# Mutations in a nanobody against a Mycoplasma thioredoxin family protein

The nanobody covers a surface of its target, a thioredoxin family protein from Mycoplasma, that runs from the Trp-Cys-Gly-Pro-Cys motif across neighbouring loops and a strand to the C-terminal helix.

Target sequence: MIHNDLTKQDVFSFLDNSKGVKLLVFYTDWCGPCKMLYANTLTELDQKDNVEILRVNIDKNRDFAREMNITSIPYIQIYKDAKYVTALSGYLPYSELKSVLDKVSKE

Starting nanobody: QVQLVESGGGVVQPGRSLRLSCAASGFISDNERMGWYRQAPGKQRELVASIISALSLTNYADSVKGRFTISRDNSKNTMYLQMNSLKPEDTAVYYCATGGGVSLDGTPREHWGQGTQVTVSS

Folding the sequences together gives this model.
Amino acid sequence: MIHNDLTKQDVFSFLDNSKGVKLLVFYTDWCGPCKMLYANTLTELDQKDNVEILRVNIDKNRDFAREMNITSIPYIQIYKDAKYVTALSGYLPYSELKSVLDKVSKE
Amino acid sequence: QVQLVESGGGVVQPGRSLRLSCAASGFISDNERMGWYRQAPGKQRELVASIISALSLTNYADSVKGRFTISRDNSKNTMYLQMNSLKPEDTAVYYCATGGGVSLDGTPREHWGQGTQVTVSS
């Protein structure tokens, strides 16, 4: 499921004591590569892989973005069982992001 | 500013090998996707291979799987493409590039080299 327009508190609520792999994606409405990631990659992950995707609009959550040291977008953080695993910067097509998630799931 | 410079292209016979290098003149995070692309005459540019060094994760186009190997040496700020068992259909201009995104001020974070020609002919 894709969850749009989340705040810091919403993200914390989703991740606290959670199980499985979740994506935390930072974006803005004016960001072309963010739109491509959503339309092409995130939509396919949601449909095919049932990945829970948490989306935070930086323009509406500037304090949260600053705390997370976000300097470029799209910025994708990956959590497994409520623990931060890694982050990715920039656009990735579905097959590549899927490969990342498969690797994270096995480790 | 990041600048990317490809080298190692040339003319070779089918079945031979080449190693391409992509030297970067600026900081590229190990979380940033880097890749090799190629464009043959009259065709669209296509992804050949990509790497995310922080995860030791590589990806390859089906047409090059088992023949090409991408790697990155962060200490030399250089990415490589080892191309084995070259075929005439591998003939193209090869480009290295960083991933695709924007800085928070809207500045693009995608950088491309000028390309290096690889020609495989009998």

All structures and outcomes here come from computation, and no affinity has been measured. Residues are numbered sequentially along each chain, without an antibody numbering scheme.

Initially, CDR3 lies against target Trp30, Cys31, Pro33, Thr71 and Ile73, while CDR1 and CDR2 meet the strand around Ala87 and the helix around Glu96. Each trial mutates the template, the best design so far, and is compared with it.

## Trial 1: G101W/V102I

G101W/V102I is expected to reduce affinity greatly. In the template, CDR3 Gly101 grazes target Pro33, Ile73, Pro74 and Gly90, while its neighbour Val102 nestles against target Trp30, Cys31, Pro33 and Ile73. The variant cannot be placed reliably. Crowding by tryptophan is plausible, but neither mutation is tested alone.

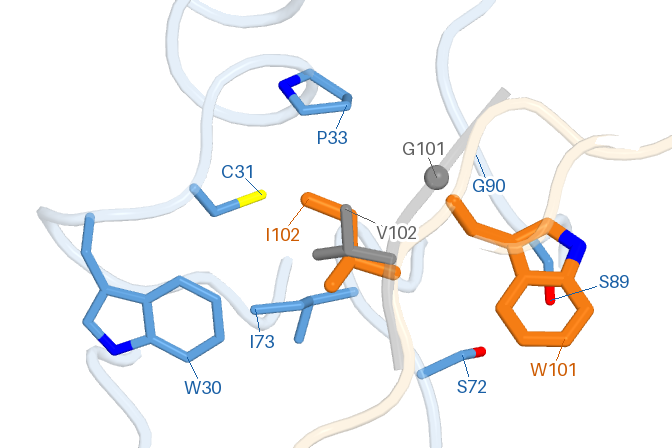
G101W/V102I near target Trp30, Pro33 and Ile73, with old side chains gray, new ones orange and target residues blue. Here and below, any dashes link polar atoms that lie close in one sampled model; the description keeps to bonds found in a majority of the models.

## Trial 2: R33L

R33L, in CDR1, gives a better predicted binder. Arginine contacts target Leu92 and forms a salt bridge with Glu96, whereas leucine keeps only packing against Glu96. Binder Leu55 also loses its backbone hydrogen bond to target Lys103. However, binder Asn31 gains hydrogen bonds to the target backbone at Ala87 and Ser89, plus contact with Leu88, suggesting that the shorter side chain lets CDR1 settle against the strand. R33L is carried forward.

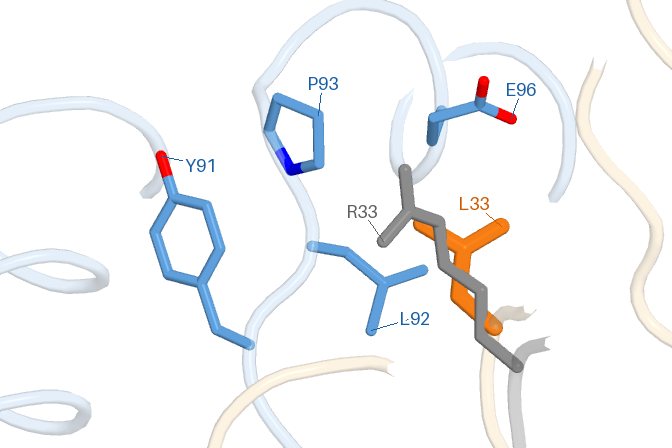
R33L beside target Leu92 and Glu96.

## Trial 3: V102H

With V102H, predicted binding is weaker. Histidine preserves valine's contacts with target Trp30, Cys31 and Pro33 and the backbone hydrogen bond with Ile73, but stops packing against Ile73. Although binder Leu33 gains contact with target Leu92, the polar ring probably fits this hydrophobic patch less well than compact valine.

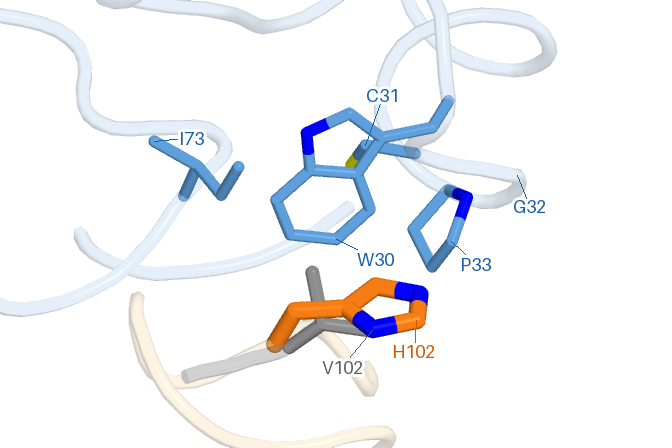
V102H among target Trp30, Cys31, Pro33 and Ile73.

## Trial 4: L55F

L55F, in CDR2, is predicted to be strongly deleterious. Leucine rests on target Thr86 and Val100. Phenylalanine keeps both, reaches Leu88 and makes a backbone hydrogen bond to Lys103. These added contacts do not explain the loss.

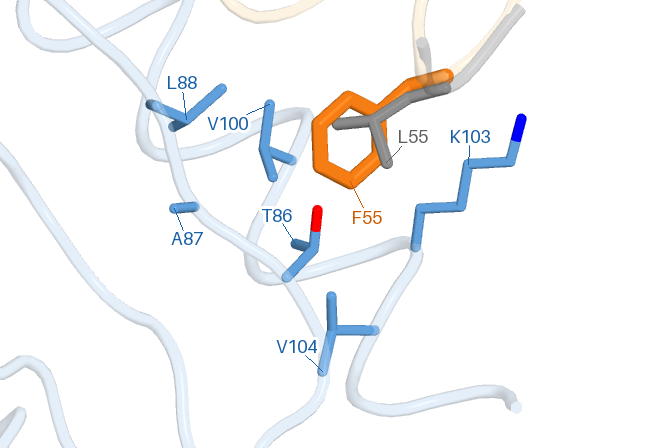
L55F with target Thr86, Leu88, Val100 and Lys103.

## Trial 5: G99I

G99I, in CDR3, is predicted to be neutral. Glycine only brushes target Tyr91, whereas isoleucine packs against it, and binder Leu33 and Leu55 pick up target Leu92 and Lys103, respectively. There appears to be room for a side chain but little reward, and the template keeps glycine.

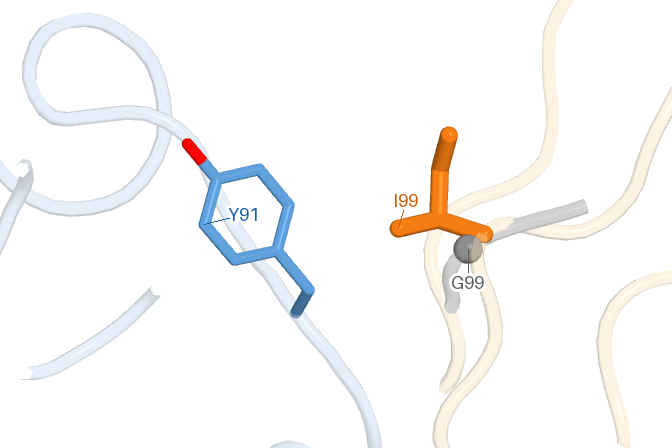
G99I next to target Tyr91.

## Trial 6: L33M/S50Y

L33M/S50Y makes a far poorer predicted binder. Both template residues engage target Glu96, Leu33 by packing and CDR2 Ser50 by a hydrogen bond. Tyrosine may be too large to replace serine here, but the variant has no dependable modelled position, and methionine could also contribute.

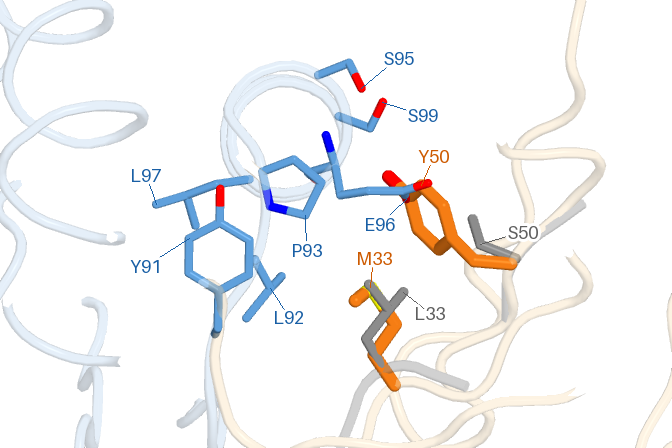
L33M/S50Y laid onto the template's pose, near target Leu92, Glu96 and Ser99.

## Trial 7: L57I

L57I, in CDR2, is expected to reduce affinity. Isoleucine retains leucine's contacts with target Ser99 and Val100 and adds Lys103, to which binder Leu55 regains its backbone hydrogen bond. Branching nearer the backbone may be awkward, though the contacts show no clear cause.

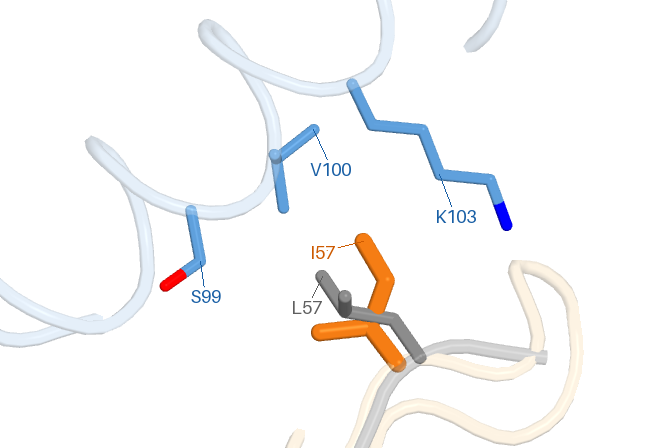
L57I against target Ser99, Val100 and Lys103.

## Trial 8: N59V/V102S

Predicted binding is much weaker with N59V/V102S. In the template, CDR2 Asn59 hydrogen-bonds to target Glu96 and Ser99, which a valine side chain cannot do. Serine at binder position 102 offers less nonpolar surface to the target's Trp30 patch. No reliable complex emerges, and either change could be responsible.

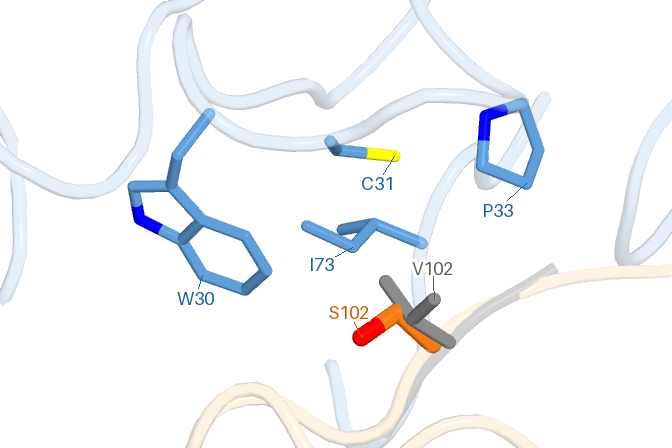
V102S near target Trp30, Cys31, Pro33 and Ile73.

## Trial 9: N31F/G106W

N31F/G106W is predicted to be very harmful. Binder Asn31 lies along target Ala87, Leu88 and Ser89, while CDR3 Gly106 skims target Trp30. Phenylalanine lacks the amide that bonds to the Ala87 backbone, and tryptophan may distort CDR3. Both explanations are tentative because the variant's placement is uncertain.

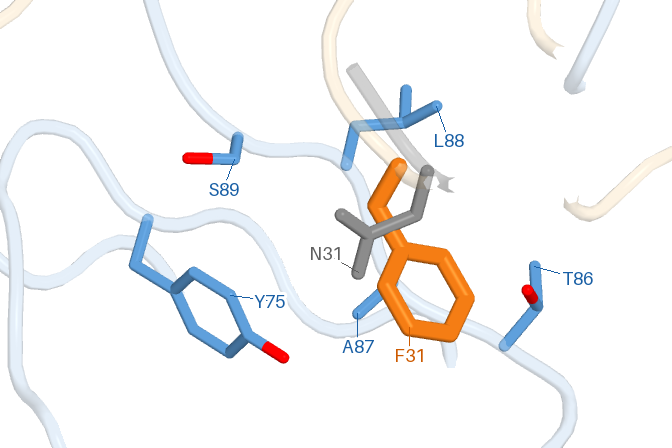
N31F beside target Ala87, Leu88 and Ser89.

## Trial 10: N59P/L104S

A large reduction in affinity is expected from N59P/L104S. Proline cannot supply Asn59's hydrogen bonds to the target helix. CDR3 Leu104 sits against target Ile58, Thr71 and Ile73 and pairs its backbone with Thr71, and serine would probably give up much of that packing. The variant docks without confidence, and the two effects cannot be separated.

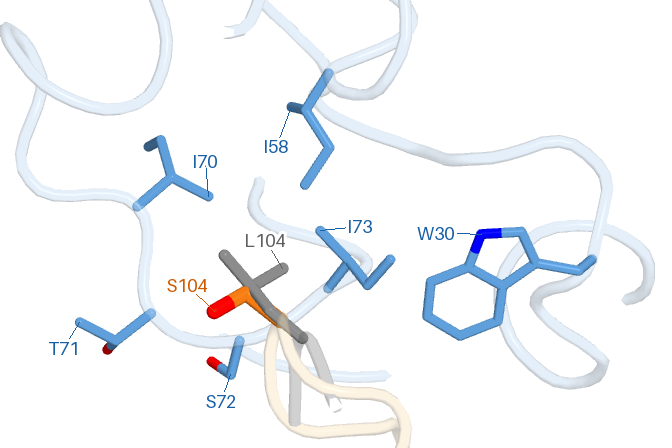
L104S with target Ile58, Thr71 and Ile73.

## Trial 11: N31W/V102M

N31W/V102M yields a much poorer predicted binder. It enlarges both Asn31, which bonds to the target strand, and Val102, which fits against target Pro33 and Ile73. Either site may lack room, but there is no trustworthy arrangement from which to read new contacts.

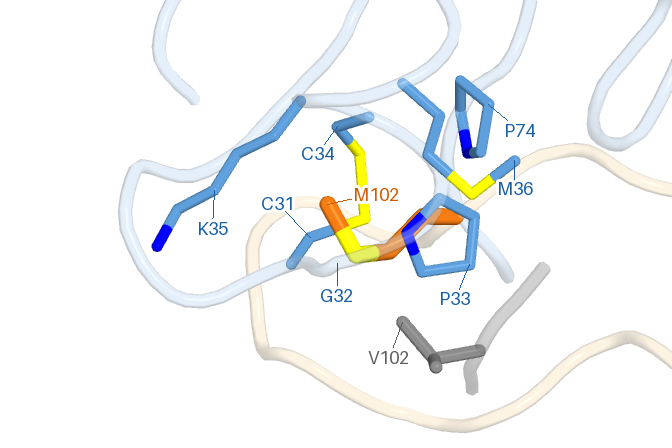
V102M laid onto the template's pose, near target Cys31, Pro33 and Pro74.

## Trial 12: I52M

I52M, in CDR2, is predicted to be highly deleterious. Both side chains contact target Leu88, and binder Leu55 recovers its backbone hydrogen bond to target Lys103, so the contacts leave the result unexplained. Flexible methionine may support the loop less well than branched isoleucine.

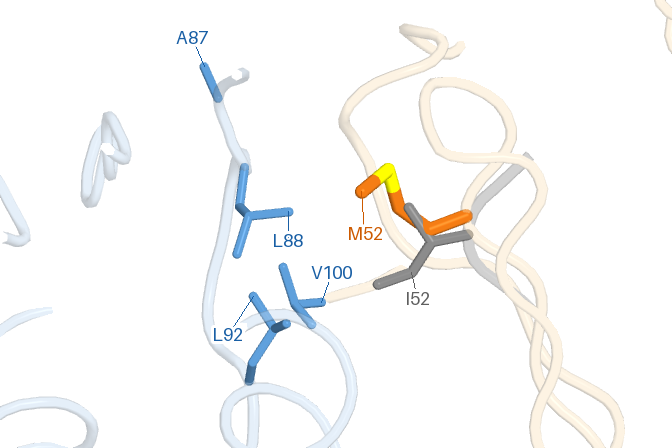
I52M near target Leu88, Leu92 and Val100.

## Trial 13: S50M/V102S

S50M/V102S leaves predicted binding far weaker. It removes the hydroxyl that bonds to target Glu96 and the valine that covers the Trp30 patch, and no convincing binding mode is found. V102S accompanies a large loss for the second time, although again alongside another mutation.

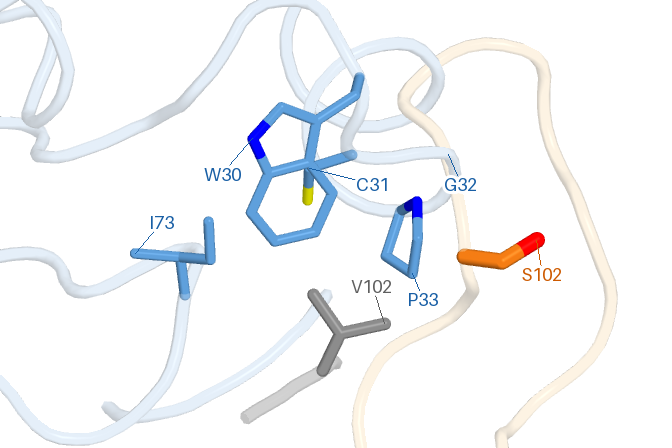
V102S laid onto the template's pose, beside target Trp30, Pro33 and Ile73.

## Trial 14: S29D/S56D

S29D/S56D is expected to enhance affinity. Neither position 29 in CDR1 nor position 56 in CDR2 touches the target consistently, before or after. The added negative charge might act at longer range or alter loop conformation, but direct contacts offer no explanation. Both mutations join R33L in the template.

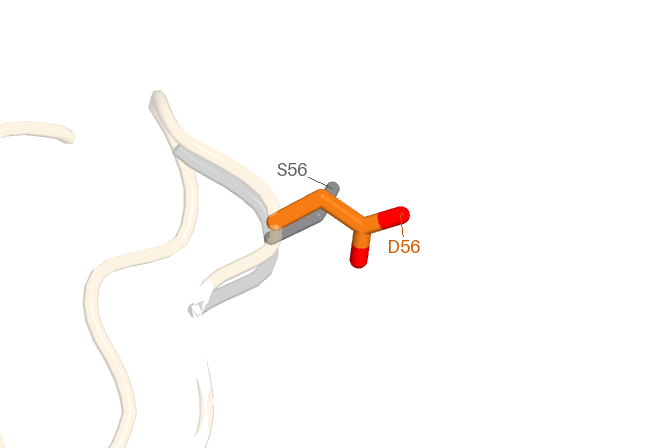
S56D, with no target residue close enough to be drawn.

## Trial 15: I28V/S53A

I28V/S53A is predicted to be harmless, with no clear gain. These small truncations in CDR1 and CDR2 affect residues that lack lasting target contact in either form. The template is unchanged.

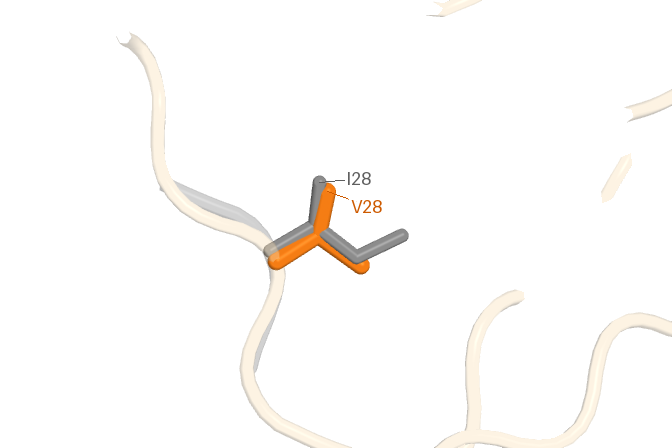
I28V, with no target residue within drawing range.

## Trial 16: I28V/M34S

I28V/M34S is predicted to be beneficial. Neither CDR1 position holds a stable target contact before or after, but binder Asn59 now also packs against target Glu96. Because I28V brings no gain alongside S53A, M34S is the likelier contributor, perhaps through repacking within the nanobody, though it is not tested alone. Both mutations enter the template.

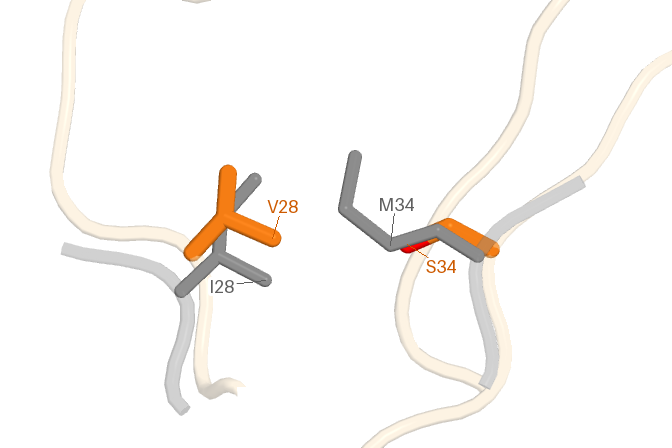
I28V/M34S, with no target residue near enough to show.

## Trial 17: N59D/G100K

With N59D/G100K, predicted binding is much weaker. Aspartate loses asparagine's hydrogen bonds to target Glu96 and Ser99 and puts a negative charge beside Glu96, a probable source of repulsion. In CDR3, lysine keeps glycine's backbone hydrogen bond with target Tyr91 and adds packing there. Binder Leu104 and Arg109 gain target Ile58 and Ser72, respectively, while Val102 loses target Pro33, so a shift in CDR3 may also contribute.

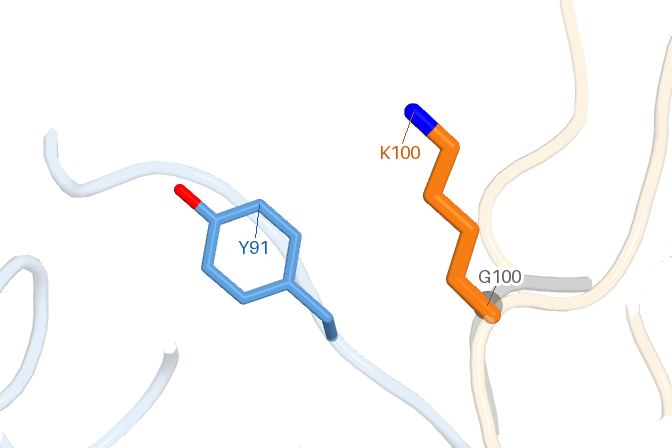
G100K beside target Tyr91.

## The final design

The best design is the template from trial 16, carrying I28V/S29D/R33L/M34S/S56D. It is a far better predicted binder than the starting nanobody, and its interface is modelled with confidence.

Final nanobody: QVQLVESGGGVVQPGRSLRLSCAASGFVDDNELSGWYRQAPGKQRELVASIISALDLTNYADSVKGRFTISRDNSKNTMYLQMNSLKPEDTAVYYCATGGGVSLDGTPREHWGQGTQVTVSS

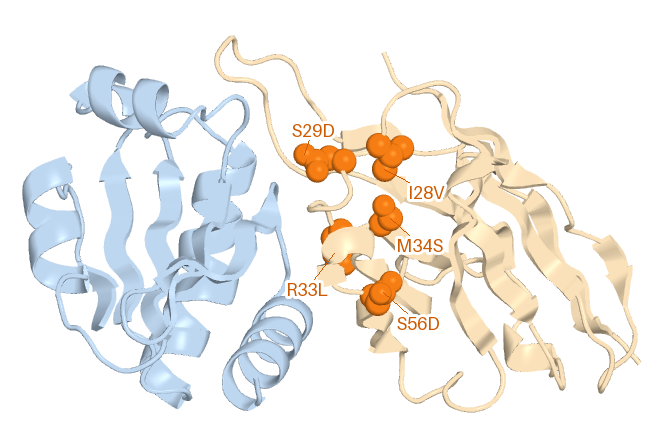
The whole final complex, with the target pale blue, the binder pale orange and side chains that differ from the start as orange spheres.

## What this target wants from a binder

At the target's Trp30 and Ile73 patch, the predictions favor aliphatic CDR3 side chains, with compact valine at position 102 and leucine at 104. Backbone hydrogen bonds from binder Gly100, Val102 and Leu104 tie this loop to target Tyr91, Ile73 and Thr71, respectively.

Along the target strand and helix, they favor small, polar Asn31 and the aliphatic group of Ile52, Leu55 and Leu57. Shape appears to matter in this group, since even the hydrophobic replacements tried are expected to reduce affinity. Around target Glu96, the preferred binder residues are uncharged: Leu33 for packing, and Ser50 and Asn59 for hydrogen bonds.

The predictions disfavor histidine at binder position 102. On the weaker evidence of paired mutations, they also disfavor bulk at 31, 50, 101 and 106, serine at 102 or 104, and replacement of Asn59, including by an acidic residue. Extra contacts alone are a poor guide: apart from R33L, the predicted gains come from positions outside the direct interface.